# Designing a minibinder against insulin-like growth factor-binding protein 7

The target is insulin-like growth factor-binding protein 7.

Target sequence: MSLSSAPVIVTAPGEVYNVSGSQVYLSCEAVGVPTPVLTWKKVLSGKKRMELLPGDRDNLAIQTRGGPEKHEVTGWVLISPLTREEEGSYECHATNAKGEASAVGAIYLVESSDDIIKKGNGQTQADKPLGKLEEPHTHTLREVA

Starting minibinder: GPAPTAEEEARAQELAEEFVARAVEGVRTYEEAEALFLASVPELKRRMAELGFSEGFSETVLSRIRIMLRFEYYIERPRRELAARLAQ

In silico complex, binder last:
Amino acid sequence: MSLSSAPVIVTAPGEVYNVSGSQVYLSCEAVGVPTPVLTWKKVLSGKKRMELLPGDRDNLAIQTRGGPEKHEVTGWVLISPLTREEEGSYECHATNAKGEASAVGAIYLVESSDDIIKKGNGQTQADKPLGKLEEPHTHTLREVA
Amino acid sequence: GPAPTAEEEARAQELAEEFVARAVEGVRTYEEAEALFLASVPELKRRMAELGFSEGFSETVLSRIRIMLRFEYYIERPRRELAARLAQ
Repeated sequence: MSLSSAPVIVTAPGEVYNVSGSQVYLSCEAVGVPTPVLTWKKVLSGKKRMELLPGDRDNLAIQTRGGPEKHEVTGWVLISPLTREEEGSYECHATNAKGEASAVGAIYLVESSDDIIKKGNGQTQADKPLGKLEEPHTHTLREVA
Repeated sequence: GPAPTAEEEARAQELAEEFVARAVEGVRTYEEAEALFLASVPELKRRMAELGFSEGFSETVLSRIRIMLRFEYYIERPRRELAARLAQ
């Protein structure tokens, strides 16, 4: 007997604020039977169109993790470094044979680290930004080939 | 060069996720994973050329893999280890 169910977003991406040059991520978690497929799109400002990610960007990657036993999937949009071009709204879209669900998050640039706190976003997704992933014990930063 | 097609993007994502999953298996540090990645760049480029990717798009995919590796070691792995400890 199959216990099929349409996708449900159980963790929405929310809003992330950080400065130019930082590393940030958005996350989204969905459940459903069969396990949903997640996709990410960026809403193009002033337009009714959405760009399928990761797109033609060298500072943005998508990561997905899921377990069929749990009927869960988690996805991330990873940005390193953050620039004005990544500012805006992002849609997490979950689909399976039984239906679909969506949630919207956003990334905003701020002028300084003080403004991160003043915006009221507790840095939930920025508490572990990729900017903290610099390797301080490495003497040389390698150039992107 | 021309923008990648939707099919090229799908193949690129599969290639990147497959590589990251295999590269991190049994590898304890980001430094070791990065070394494996760098040693694999010629083969990754050959595979991407066989898939028809432009040189520019191939460099973009390599950049994505590096971002994904950093995320694995500095964000996701610590998160999983903490969650496992809290479940005990």

Every structure and change in binding described here is a computer prediction, not an experimental observation.

## Step 1. Positions 57 and 74

With F57→L + Y74→I in the binder's helix 3, the modelled interaction gets weaker. Position 57 has no steady target contact in either form. Y74 rests against target L133, whereas isoleucine finds no lasting partner, and the binder shifts. The shorter side chain may lack the ring's reach. The starting design remains the current lead.

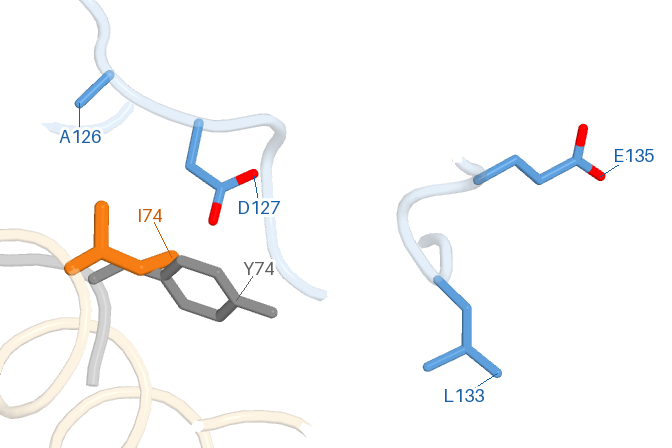
Y74→I near target L133 and E135, with the old side chain gray, the new one orange and target residues blue. These views use one predicted model apiece and draw its polar contacts as dashes; only those that persist from model to model count as bonds in the text.

## Step 2. Positions 13 and 64

Q13→L + R64→V is predicted to be severely damaging. Q13, in helix 1, hydrogen-bonds to the backbone of target I62. R64, in helix 3, lies against target P54 and A61 and bonds to the G55 backbone. Neither hydrocarbon replacement can make a side-chain hydrogen bond, which may explain why the variant has no reliable placement.

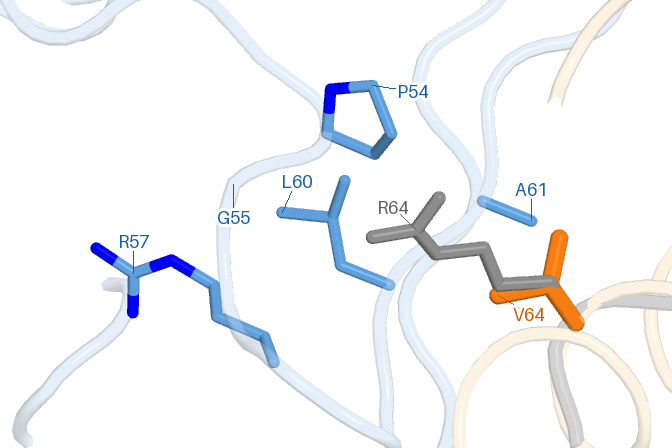
R64→V overlaid on the lead's pose, near target P54, G55 and A61.

## Step 3. Positions 74 and 76

The pair Y74→H + E76→Y is predicted to diminish binding sharply. The binder docks differently, with position 74 trading target L133 for Q23 and L78. E76 only grazes target R65 and W76, while tyrosine contacts both, reaches L130 and hydrogen-bonds to Q63. These richer local contacts do not explain the loss.

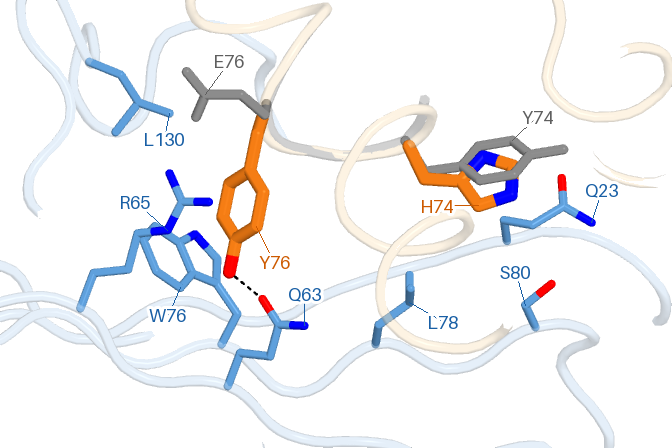
Y74→H + E76→Y near target Q23, Q63 and W76, with the old binder overlaid on the new pose.

## Step 4. Positions 64, 75 and 76

R64→I + I75→Y + E76→Q makes the modelled interaction much weaker. No dependable pose emerges. Isoleucine cannot reproduce arginine's bond to target G55, and tyrosine may crowd the spot where I75 meets target Y25 and L133. Glutamine also removes a negative charge near target R65. Any of these could contribute.

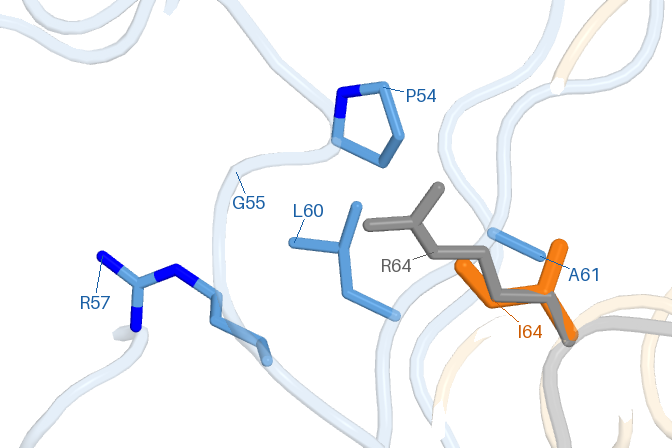
R64→I superimposed on the lead's pose, beside target P54, G55 and A61.

## Step 5. Positions 64 and 76

Combining R64→I + E76→W is predicted to be highly damaging. The binder's placement is uncertain. Tryptophan adds bulk where glutamate only skims the target, and isoleucine lacks arginine's length and polar tip. Three variants without R64 now fare badly, suggesting that it matters, although each carries other swaps.

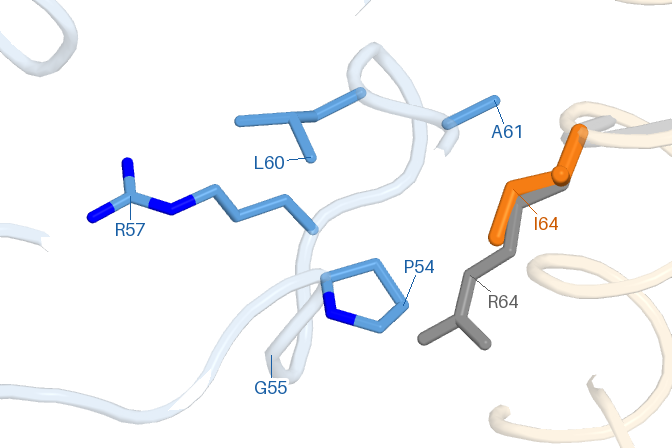
R64→I laid onto the lead's pose, with target P54, G55 and R57.

## Step 6. Positions 30, 67 and 68

Under Y30→R + I67→E + M68→F, the modelled interaction becomes far weaker. The variant cannot be docked with confidence. Y30, in helix 2, has no steady contact, but I67 nestles against target N59, A61 and L78, and M68 also meets A61. Burying a carboxylate on this largely nonpolar patch is a likely cost, because it must shed its water.

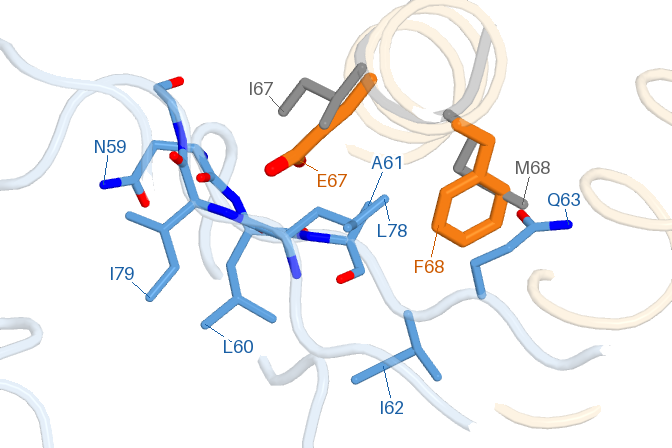
I67→E + M68→F overlaid on the lead's pose, near target N59, A61 and L78.

## Step 7. Positions 38, 59 and 75

L38→V + E59→Q + I75→P is predicted to diminish binding. Position 38 has no lasting target contact, and position 59 loses only a faint one with target A145. Position 75 gives up target Y25 and L133, merely brushing K128, P129 and G131 in a different pose. Proline lacks a backbone NH and may distort helix 3.

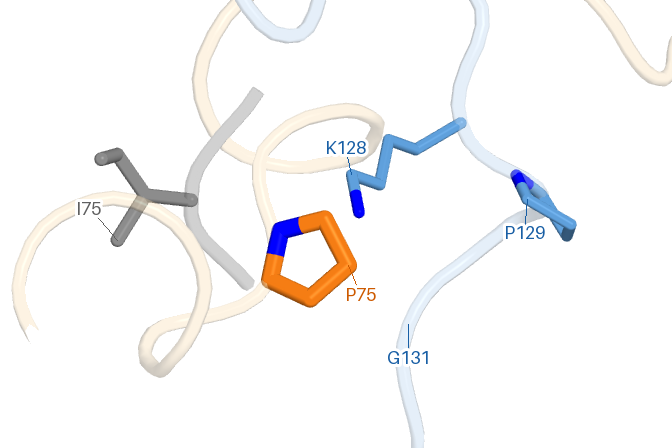
I75→P near target K128, P129 and G131, with the old binder overlaid on the new pose.

## Step 8. Positions 74 and 75

With Y74→F + I75→V, the modelled interaction gets stronger. Phenylalanine drops the hydroxyl but keeps a ring against target L133. Valine, one carbon smaller than isoleucine, keeps target Y25 and releases L133. The pose shifts, so the trimmed pair may settle more comfortably, though neither swap can be credited alone. Both carry forward in the current lead.

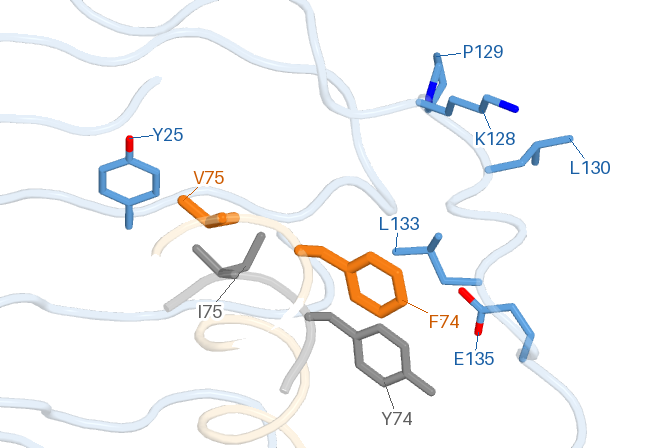
Y74→F + I75→V beside target Y25 and L133.

## Step 9. Positions 60 and 68

T60→R + M68→F is predicted to be damaging. T60 lightly touches target R57 and D58, whereas arginine forms a salt bridge with D56. Position 68 moves from target A61 to L78 as the binder adopts a different pose. The rigid ring may fit less well than flexible methionine, outweighing the new charge pair.

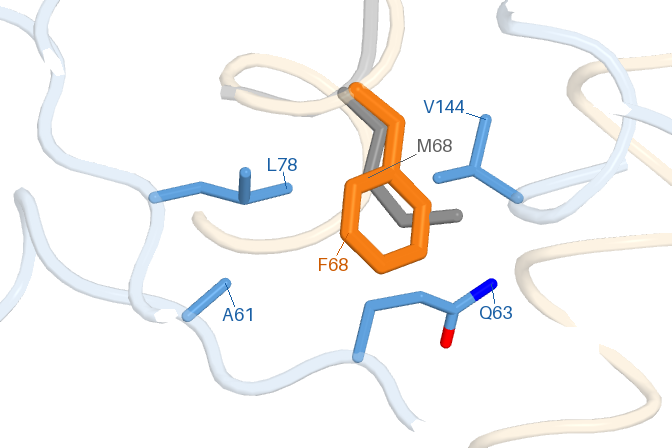
M68→F near target A61 and L78, with the old binder overlaid on the new pose.

## Step 10. Positions 68 and 80

After M68→A + R80→E, the modelled interaction is much weaker. Binder R80 sits near the like-charged target R65, and glutamate turns that pairing into a salt bridge. Alanine, however, loses target A61 and only grazes Q63 and L78 in a shifted pose. Lost packing plausibly costs more than the improved charge match returns.

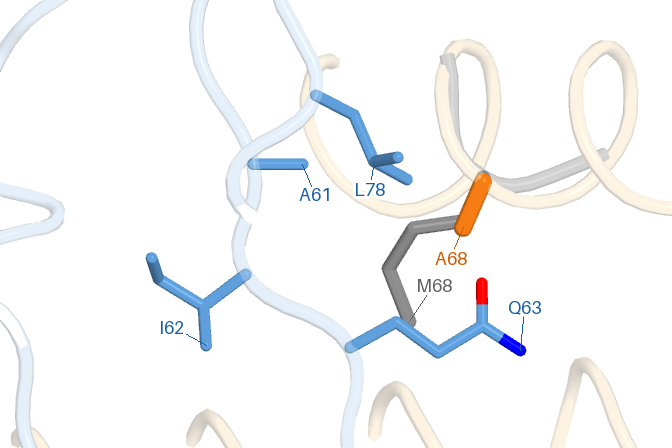
M68→A beside target A61, Q63 and L78.

## Step 11. Positions 68 and 76

M68→V + E76→F is predicted to diminish binding greatly. Position 76 lies against target W76 before and after, but valine loses methionine's contact with target A61, barely reaching Q63, and the binder docks differently. Phenylalanine, alanine and valine at 68 all appear in losing variants, hinting that a long, flexible chain suits this site.

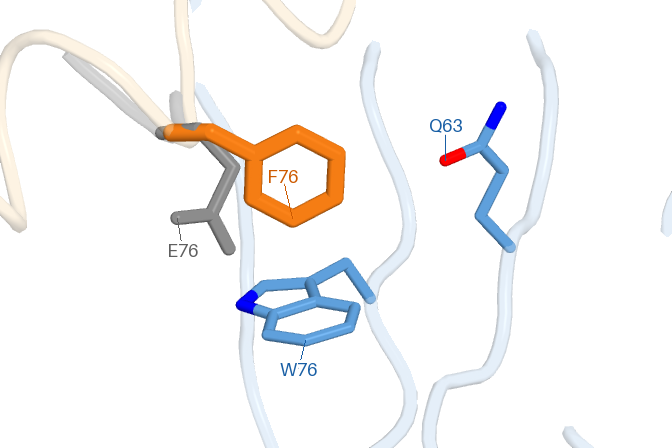
E76→F near target Q63 and W76, with the old binder overlaid on the new pose.

## Step 12. Positions 71, 72 and 74

The swaps F71→L + E72→D + F74→Y are predicted to be very damaging. No trustworthy pose results. In the current lead, F71 lies among target Y25, W76 and L78, and E72 pairs with target R65. Leucine removes the aromatic face, aspartate shortens the charge's reach, and tyrosine returns a hydroxyl near target L133. Their effects cannot be separated.

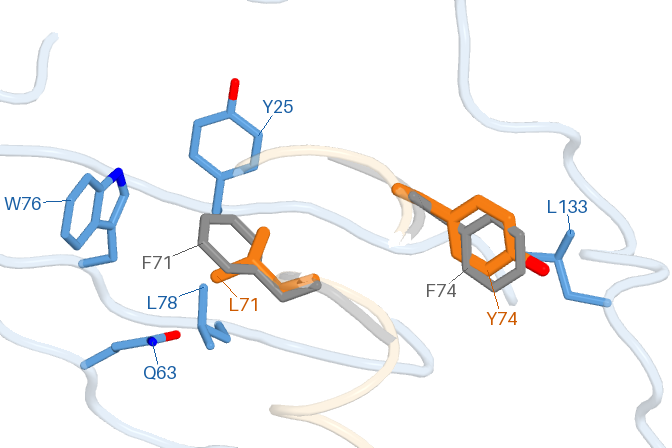
F71→L + F74→Y overlaid on the lead's pose, near target Y25, W76, L78 and L133.

## Step 13. Positions 30, 67 and 74

Y30→E + I67→L + F74→Y weakens the modelled interaction. Position 30 still has no steady partner. Leucine at 67 keeps target L60, A61 and L78 but loses N59 and S80, suggesting that branching matters as well as hydrophobicity. As the pose shifts, position 74 moves from target L133 to K128, and binder S63 loses its bond to the target D58 backbone.

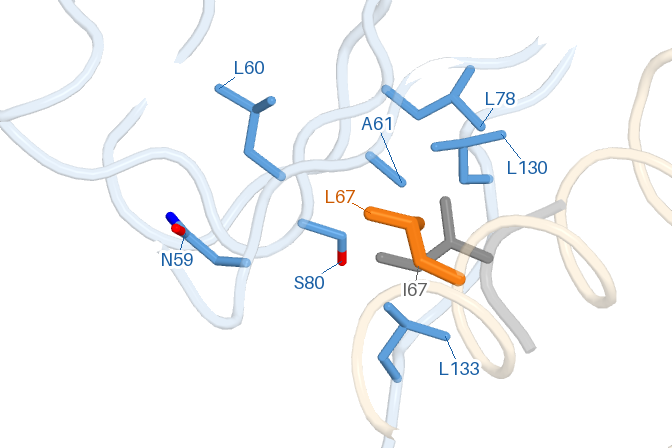
I67→L among target N59, L60, A61, L78 and S80.

## Step 14. Positions 3, 13 and 31

A3→H + Q13→L + E31→R is predicted to diminish binding steeply. The variant has no well-defined placement. In the current lead, loop residue A3 has no steady contact and E31 only brushes target E134. That leaves Q13's lost bond to the target I62 backbone as the likeliest cause, consistent with step 2.

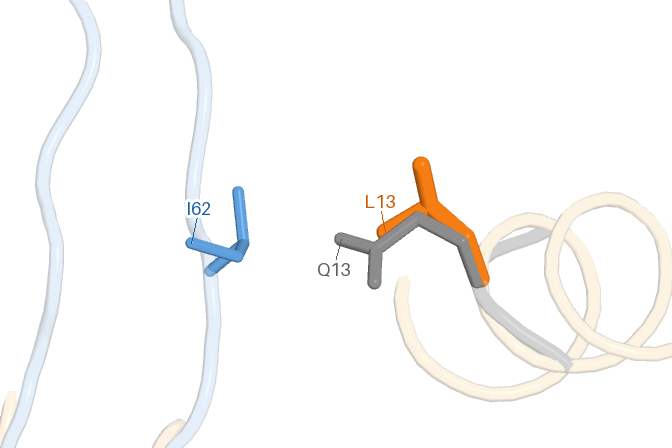
Q13→L laid onto the lead's pose, beside target I62.

## Step 15. Positions 64 and 74

With R64→V + F74→R, the modelled interaction gets far weaker. The docking is unreliable. Valine is probably too short to span target P54 and A61, and its side chain cannot bond to G55. Meanwhile, arginine brings a charge to where a nonpolar ring meets target L133. Two separate parts of the interface may suffer together.

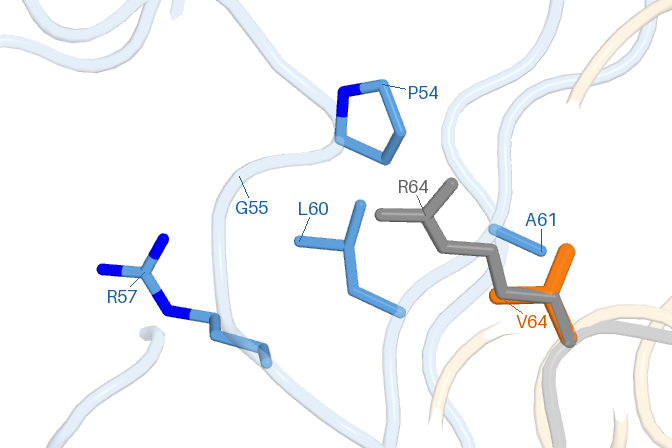
R64→V superimposed on the lead's pose, with target P54, G55 and A61.

## Step 16. Positions 9, 63 and 70

E9→Q + S63→N + R70→G is predicted to boost binding. In helix 1, E9 only skims target P54 and G55, whereas glutamine, whose amide can donate a hydrogen bond, bonds to the G55 backbone. N63 gives up serine's bond to the target D58 backbone, keeping a faint contact. G70 grazes target L133, where arginine has no steady partner.

The pose shifts, bringing binder P4 against target D56 and parting I67 from target L60. The new hydrogen bond is an attractive explanation, but removing arginine's bulk could also help. All three swaps join the current lead.

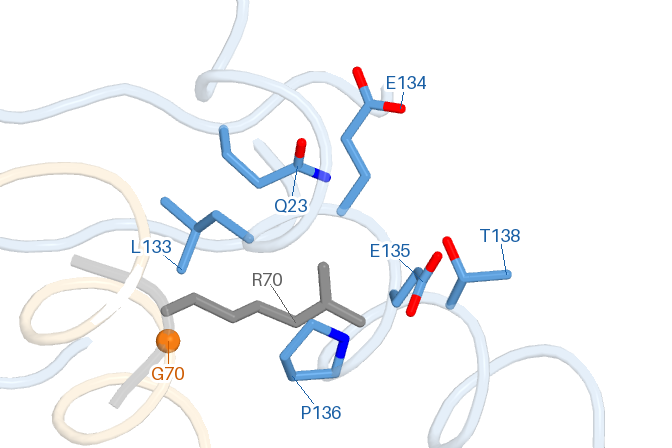
R70→G near target Q23, L133 and E134.

## Step 17. Positions 9, 63 and 74

Q9→E + N63→S + F74→Y is predicted to be severely damaging. No credible pose is found. Glutamate cannot donate Q9's bond to target G55, and tyrosine adds a hydroxyl to the ring now resting on target K132. All three residues occur in the starting design, so their value may depend on what occupies positions 70 and 75.

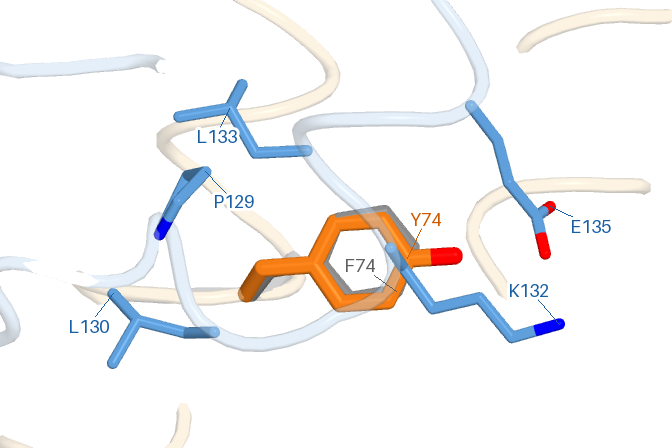
F74→Y overlaid on the lead's pose, near target K132 and L133.

## Step 18. Positions 20 and 67

V20→Q + I67→F leaves the modelled interaction much weaker. The binder cannot be placed reliably. I67 fits among target N59, A61, L78 and S80, where a phenyl ring may be too bulky. V20, in helix 1, has no steady target contact, though a polar replacement could disturb the binder's own fold.

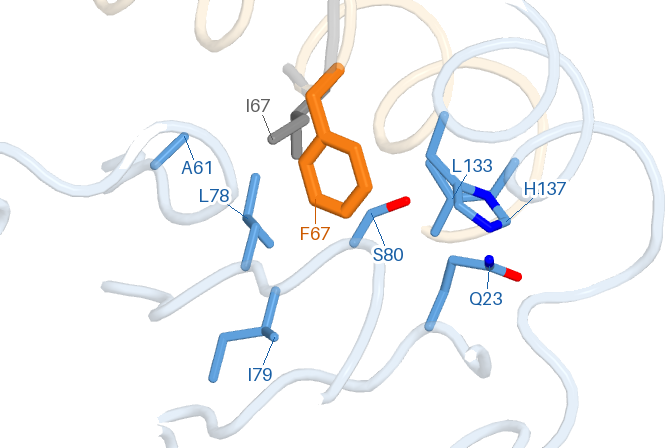
I67→F laid onto the lead's pose, near target A61, L78 and S80.

## What the predictions favor

The best design comes from step 16 and carries E9→Q + S63→N + R70→G + Y74→F + I75→V. Its modelled interaction is far stronger than that of the starting design, and its interface is predicted with confidence.

Final minibinder: GPAPTAEEQARAQELAEEFVARAVEGVRTYEEAEALFLASVPELKRRMAELGFSEGFSETVLNRIRIMLGFEYFVERPRRELAARLAQ

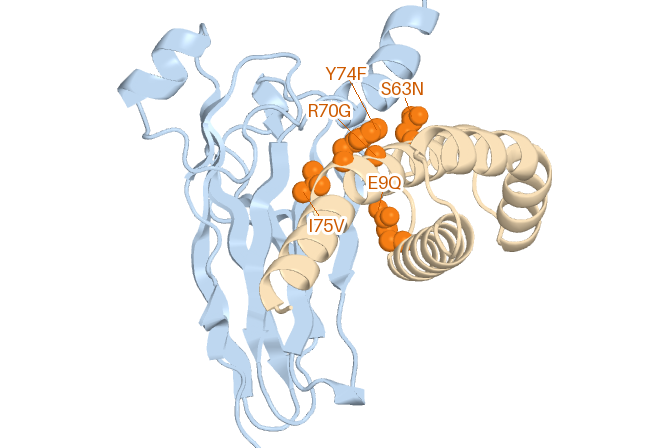
The final complex, with the target pale blue, the binder pale orange and side chains that differ from the start as orange spheres.

Because every step combines swaps, preferences at single positions are inferences. The predictions favor a closely fitted nonpolar face on helix 3: isoleucine at 67 against target N59, A61, L78 and S80, flexible methionine at 68 against target A61, and phenylalanine at 71 among target Y25, W76 and L78. Further along, they favor the pairing of phenylalanine at 74, on target K132, with small valine at 75, on target Y25.

Around this face, they favor polar side chains that reach the target's backbone, with binder Q9 and R64 bonding to G55 and binder Q13 to I62. In support, binder E72 forms a salt bridge with target R65, T60 bonds to target D58, and E76 lies against target W76.

The changes to avoid, by these predictions, are aliphatic replacements at 13 or 64, altered charge or shape at 67, short or rigid side chains at 68, proline at 75 and aromatic rings at 76. A new salt bridge is not enough to improve predicted binding when it arrives with disrupted packing against target A61.